# Designing a minibinder for YhbY

The target is the ribosome assembly RNA-binding protein YhbY from Bacillota.

Target sequence: MLTSKQRSNLKSIAANLDPVAQCGKNGIGENMVKSLSDALEARELIKVNVLTNAEDDAKSLGAELATALRAECVAVIGRKVILYRRSSRKDFKHIEF

Starting binder: RAVFRRARSNGAAIVLIPPGDPELVEAARERSDEAEEVLRFLRRSRRTADYVALILDSDGNLFAMLYTRSELPAVRERFGLTVED

Folding the sequences together gives this model.
């Protein structure tokens, strides 16, 4: 579980990231989860754009994504969801935060 | 160079297209009534990616993934795609 300081640091790092994906409004599909899991393994910290008219809906989708991916939802900012998961790759240089 | 692939994986249809390719608009519109939202996202993100995967899940969800050239081998393996070059 991330501390408040850890979340703030990750959010700062993520501020300079471009989104890696856009998710449709019809919820979370199996291939979406697999593709985002691959992105997390490669990058540990990703930004995903979601189709929604309200930030509360984006927060709900972000929580659902985090659960499905076994990841941390670092922040939801407008239509962007920031996700973190430590990579399981053996020789990965992990993000320091 | 453009890479155009079609594959089915677990009921999904997948098209891999460079973000500047004019066929991207047609590919997106053929796959979803959400295409205009996806195309708007891609225009805002066009300089950060070498390829776009348009993925239609078996549930009818369209989503776009942005990939670099270095990520292409893993994408190809996951979805059974053949890559030109």
């Amino acid at each position: 579980m991330l501390t408040s300081k850890q979340r703030s640091n990750l959010k700062s790092i993520a501020a300079n990231l471009d989104p890696v994906a856009q998710c449709g409004k019809n919820g979370i599909g199996e291939n979406m989860v697999k593709s985002l899991s691959d992105a997390l393994e490669a990058r540990e910290l990703i930004k995903v754009n979601v189709l929604t008219n309200a930030e509360d809906d984006a927060k709900s989708l972000g929580a659902e994504l985090a659960t499905a991916l076994r990841a941390e939802c670092v922040a939801v900012i407008g239509r962007k969801v920031i996700l973190y998961r430590r990579s399981s790759r053996k020789d990965f240089k992990h993000i320091e935060f | 160079r453009a890479v155009f692939r079609r594959a089915r994986s677990n009921g999904a249809a997948i098209v891999l297209i460079p973000p500047g390719d004019p066929e991207l608009v047609e590919a997106a519109r053929e796959r979803s009534d959400e295409a205009e939202e996806v195309l708007r996202f891609l225009r805002r993100s066009r300089r950060t990616a070498d390829y776009v995967a348009l993925i239609l899940d078996s549930d009818g969800n369209l989503f776009a993934m942005l990939y670099t050239r270095s990520e292409l081998p893993a994408v190809r393996e996951r979805f059974g795609l053949t890559v030109e070059d």

Every structure and outcome here reflects a prediction model's reading of the interface, and none was measured in a laboratory.

1. The starting binder is the first incumbent, the design to beat. Its F41, in helix 2, rests against target P19, A21, Q22 and N49, and its E71, in helix 3, forms a salt bridge with target R43. How does F41N+E71I compare? It ranks far lower, and the model cannot place it reliably. Losing a broad aromatic surface and a charge pair could each be costly, but the two effects cannot be separated.

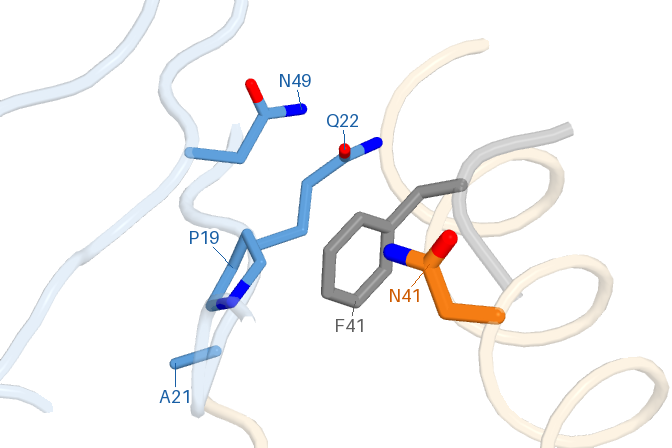
F41N, overlaid on the earlier design's pose, is shown with target P19, A21, Q22 and N49 (old side chain gray, new one orange, target residues blue). Here and below, any dashes link polar atoms that lie close in one sampled model; the description keeps to bonds found in a majority of the models.

2. Binder R78, in helix 3, lies against target D38 and forms a salt bridge with it. What does R78F do? It is expected to reduce affinity sharply, and no dependable binding mode emerges. Phenylalanine offers no charge to an aspartate, so this lone mutation suggests that the pairing matters.

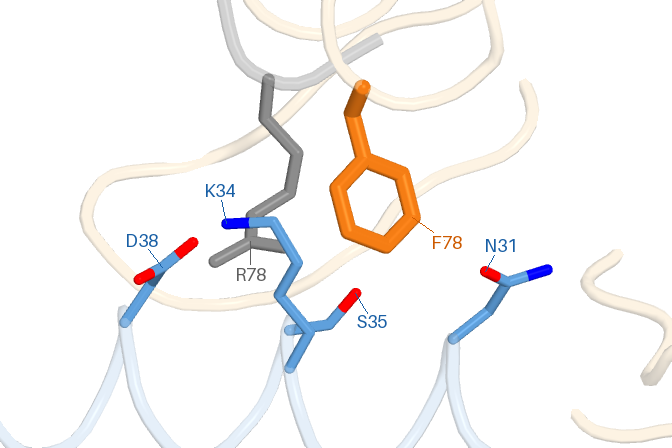
R78F is shown with target N31, K34, S35 and D38.

3. Binder loop residue E34 touches target K25 and hydrogen-bonds to its backbone, F63 in strand 4 contacts target N31, M32 and S35, and E71 pairs with target R43. Where does E34D+F63M+E71Q rank? It falls far below the incumbent, with its placement uncertain. Although the mutations look mild, they shorten a side chain, remove a ring and neutralize a charge, and any of these could be responsible.

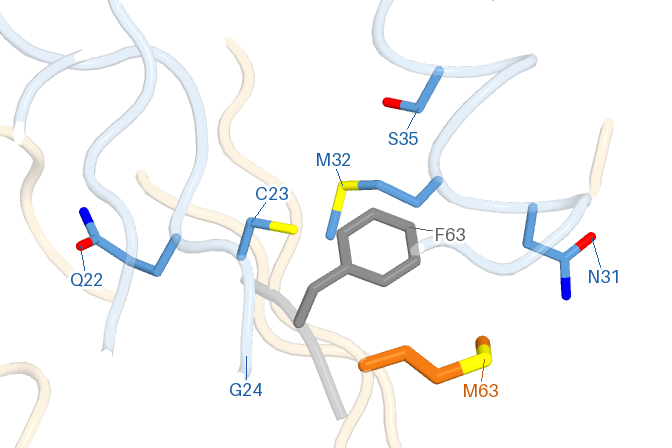
F63M is shown with target Q22, C23, G24, N31, M32 and S35.

4. Binder F41 covers target P19, A21, Q22 and N49, while F63 meets target N31, M32 and S35. How does F41M+F63I fare? This candidate ranks far lower and has no trustworthy docked structure. Both replacements are hydrophobic, which suggests that at least one site needs the size or flat shape of a ring.

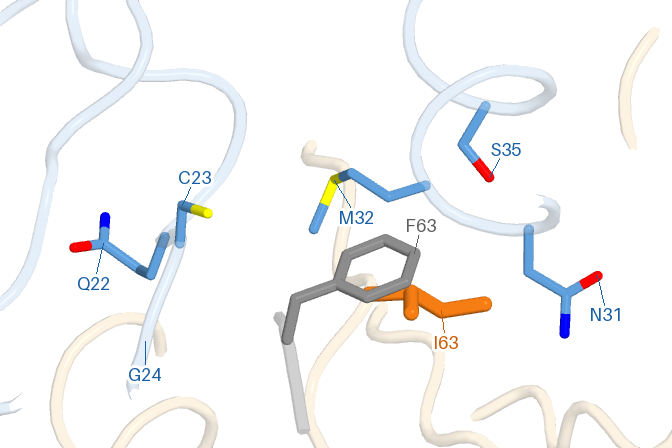
F63I is shown with target Q22, C23, G24, N31, M32 and S35.

5. Neither binder L56, in strand 3, nor A74, in helix 3, touches the target consistently. What comes of L56Q+A74R? The pair is expected to enhance affinity and becomes the incumbent. Q56 still has no stable contact, while R74 reaches target R89. Two nearby positive charges would normally repel, so the contacts do not explain the gain.

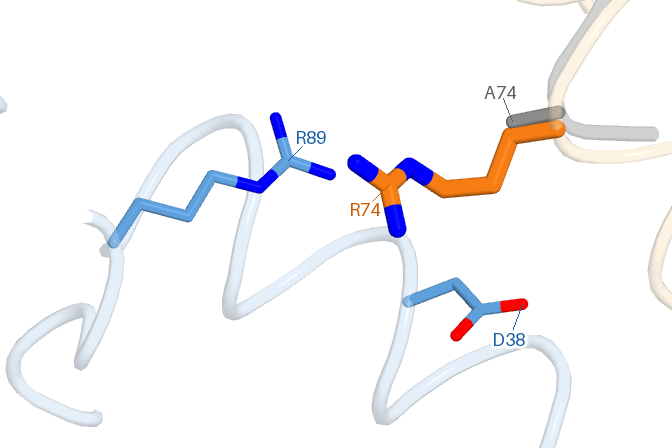
A74R is shown with target D38 and R89.

6. Binder L62, in strand 4, shares a backbone hydrogen bond with target G24. How does L62Y compare? It ranks higher and is carried forward. Y62 has no lasting target contact, and binder N61 leaves target N26. However, binder Q56 gains a backbone hydrogen bond to target N31, and binder D57 bonds to the backbone of target G29 and E30. The benefit may be indirect, through a shift that seats strand 3 better.

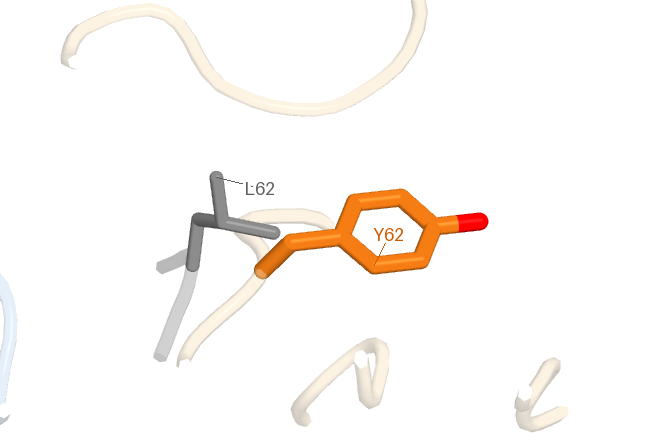
L62Y is shown with no target residue near enough to draw.

7. Binder L39, in helix 2, has no regular target contact, whereas L66, in strand 4, touches target V20 and pairs with its backbone. What is the effect of L39I+L66A? The candidate ranks higher and takes over as incumbent. I39 stays off the interface, while A66 keeps the backbone pairing and adds a backbone hydrogen bond to target R43. Binder F41, F63 and E71 pick up target V20, C23 and A42, respectively, although binder E34 loses target K25 and binder E37 loses its bond to target Q22. A smaller residue at 66 may let the surfaces settle together, but L39I could also contribute.

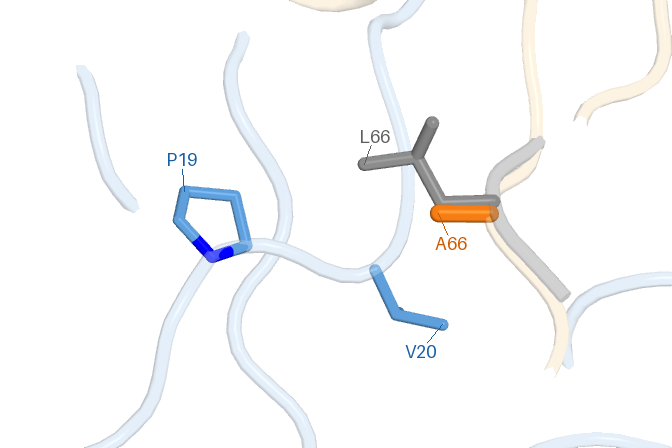
L66A is shown with target P19 and V20.

8. Binder R5, in strand 1, makes no consistent contact with the target. Does R5L change the ranking? It ranks lower, so the incumbent stays. L5 is also out of contact, and the interface offers no explanation.

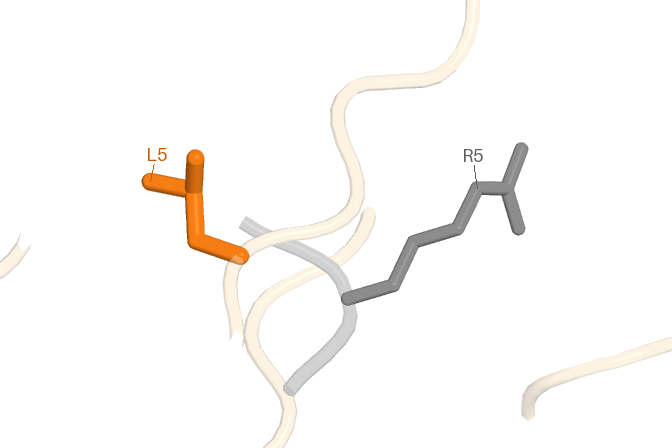
R5L is shown with no target residue within drawing range.

9. In binder helix 2, E37 touches target L51 and forms a salt bridge with target R79, F41 spans target P19 through Q22, and T48 grazes target D18. What follows from E37A+F41L+T48D? These mutations are expected to reduce affinity and are dropped. A37 loses its contacts, L41 reaches only Q22, and D48 puts a negative charge beside D18. Each is a plausible cost, and new contacts from binder V38 and L42 apparently do not compensate.

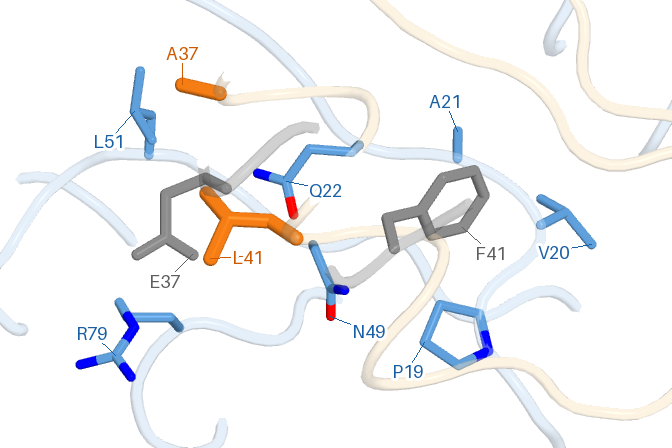
F41L and E37A are shown with target P19, V20, A21, Q22, N49, L51 and R79.

10. Binder loop residue D59 just brushes target N26, while E71 lies against target A42 and pairs with target R43. Where does D59Q+E71Y land? It ranks far lower, and the model settles on no convincing complex. As with isoleucine and glutamine at 71, the charge that complements R43 is gone. That shared loss is a likely cause, though each of these candidates has other mutations too.

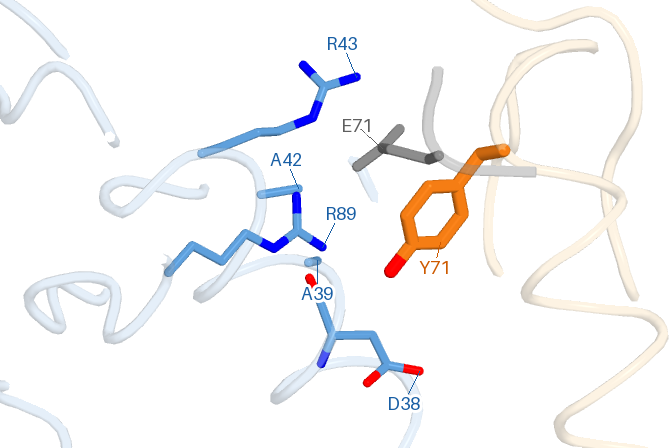
E71Y is shown with target D38, A39, A42, R43 and R89.

11. Binder I17 in strand 2 and R29 in helix 1 have no stable target contacts, and loop residue E34 now touches target L51. How does I17A+R29Y+E34S fare? It ranks higher and becomes the incumbent. A17 and Y29 remain out of contact, and S34 still meets L51. Binder T48 gains a hydrogen bond to target D18, and binder E37 and A66 come against target Q22 and V20, respectively, while binder R78 rests less closely on target D38. A small neutral residue may suit L51 better than glutamate, but no mutation is isolated.

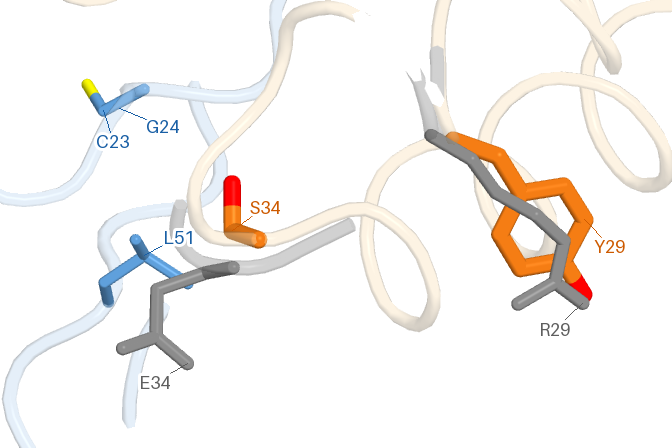
E34S and R29Y are shown with target C23, G24 and L51.

12. Binder R5 in strand 1 and V75 in helix 3 both lack regular target contacts. What does R5L+V75F do? It is expected to enhance affinity, and both mutations are kept. Neither new side chain contacts the target steadily, but binder F79 gains contact with target N31, and binder R78 no longer has its charge close to target K34. F75 may adjust how helix 3 sits. R5L alone ranked lower, but in an earlier incumbent, so V75F cannot be given sole credit.

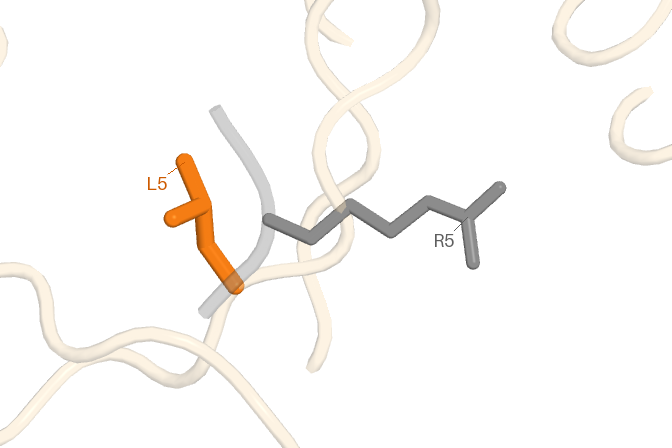
R5L is shown, with no target residue close enough to include.

13. Binder M65, in strand 4, nestles against target A21, S35 and L36, and F79, in helix 3, touches target N31. How does M65Q+F79L compare? The candidate drops far below the incumbent. Q65 hydrogen-bonds to the backbone of S35 but loses L36, and L79 meets target K34 instead of N31. Binder R74 also loses a salt bridge it had acquired with target D38. A polar amide probably suits the partly hydrophobic site less well than methionine, though F79L may share the blame.

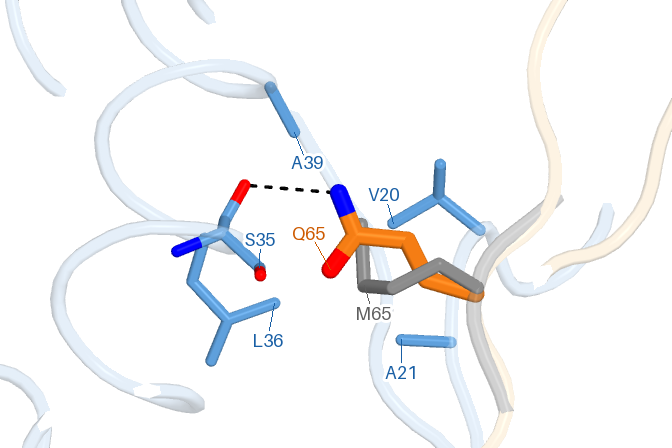
M65Q is shown with target V20, A21, S35, L36 and A39.

14. Binder loop residue S34 touches target L51, and A64, in strand 4, pairs with the backbone of target Q22. What comes of S34Y+A64H? A large reduction in affinity is expected. Y34 still meets L51, and H64 keeps the backbone pairing while adding contact and a hydrogen bond with Q22. Yet binder Q56 loses its bond to target N31, and binder D57 loses its close fit against target G29. The added bulk may displace strand 3 from the target.

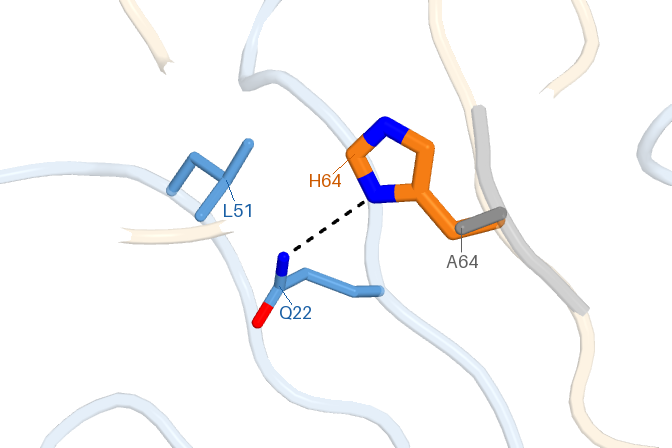
A64H is shown with target Q22 and L51.

15. Binder F41 spans target P19 through Q22, and A64 bonds to the backbone of Q22. Where does F41M+A64L rank? It ranks lower than the incumbent. M41 retains A21 and Q22 but loses P19 and V20, while L64 keeps the backbone bond and also leans on Q22. The reduced coverage fits a preference for phenylalanine at 41, although crowding at 64 is also possible.

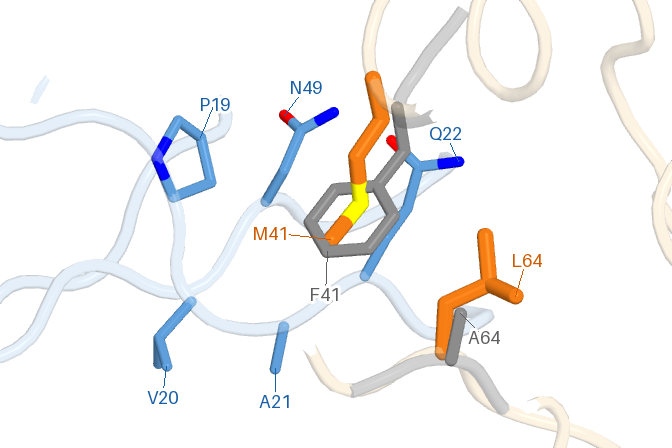
F41M and A64L are shown with target P19, V20, A21, Q22 and N49.

16. Binder Q56, in strand 3, hydrogen-bonds through its backbone to target N31, and A64 pairs with target Q22. What is the effect of Q56Y+A64E? It ranks far lower. Both backbone bonds survive and E64 presses against Q22, but binder D57 loses its bonds to the backbone of target E30 and M32. Histidine, leucine and glutamate at 64 all appear in lower-ranked candidates, suggesting limited room there, though none was tested alone.

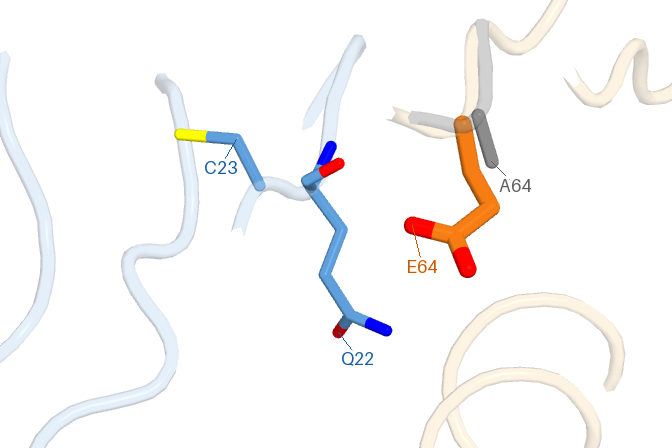
A64E is shown with target Q22 and C23.

The best design overall is candidate 12, which ranks far higher than the start and has a confidently predicted interface. It carries R5L+I17A+R29Y+E34S+L39I+L56Q+L62Y+L66A+A74R+V75F.

Final binder: RAVFLRARSNGAAIVLAPPGDPELVEAAYERSDSAEEVIRFLRRSRRTADYVALIQDSDGNYFAMAYTRSELPRFRERFGLTVED

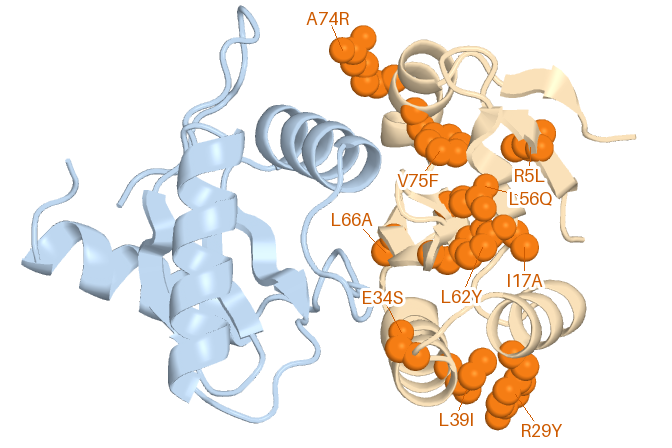
The final complex is shown with the target in pale blue, the binder in pale orange and side chains that differ from the start as orange spheres.

The predictions favor a binder whose strand 4 pairs with the target backbone at V20 and Q22, using small residues such as A66 and A64. They favor large nonpolar side chains nearby: binder F41 over target P19 through Q22, F63 against target C23, N31, M32 and S35, and M65 against target A21, S35 and L36.

Around this core, the favored design has complementary charges, with binder E71 facing target R43 and binder R74 and R78 facing target D38. Binder D57 hydrogen-bonds to the target backbone from E30 through M32, and binder T48 and R47 engage target D18.

The predictions disfavor removing the rings at binder 41 and 63, the charges at 71 and 78 or the nonpolar character at 65, as well as enlarging 64 or placing an acid beside target D18. Of these, only the change at 78 was tested alone. Several gains involve residues with no steady target contact, so positions that support the interface also deserve attention.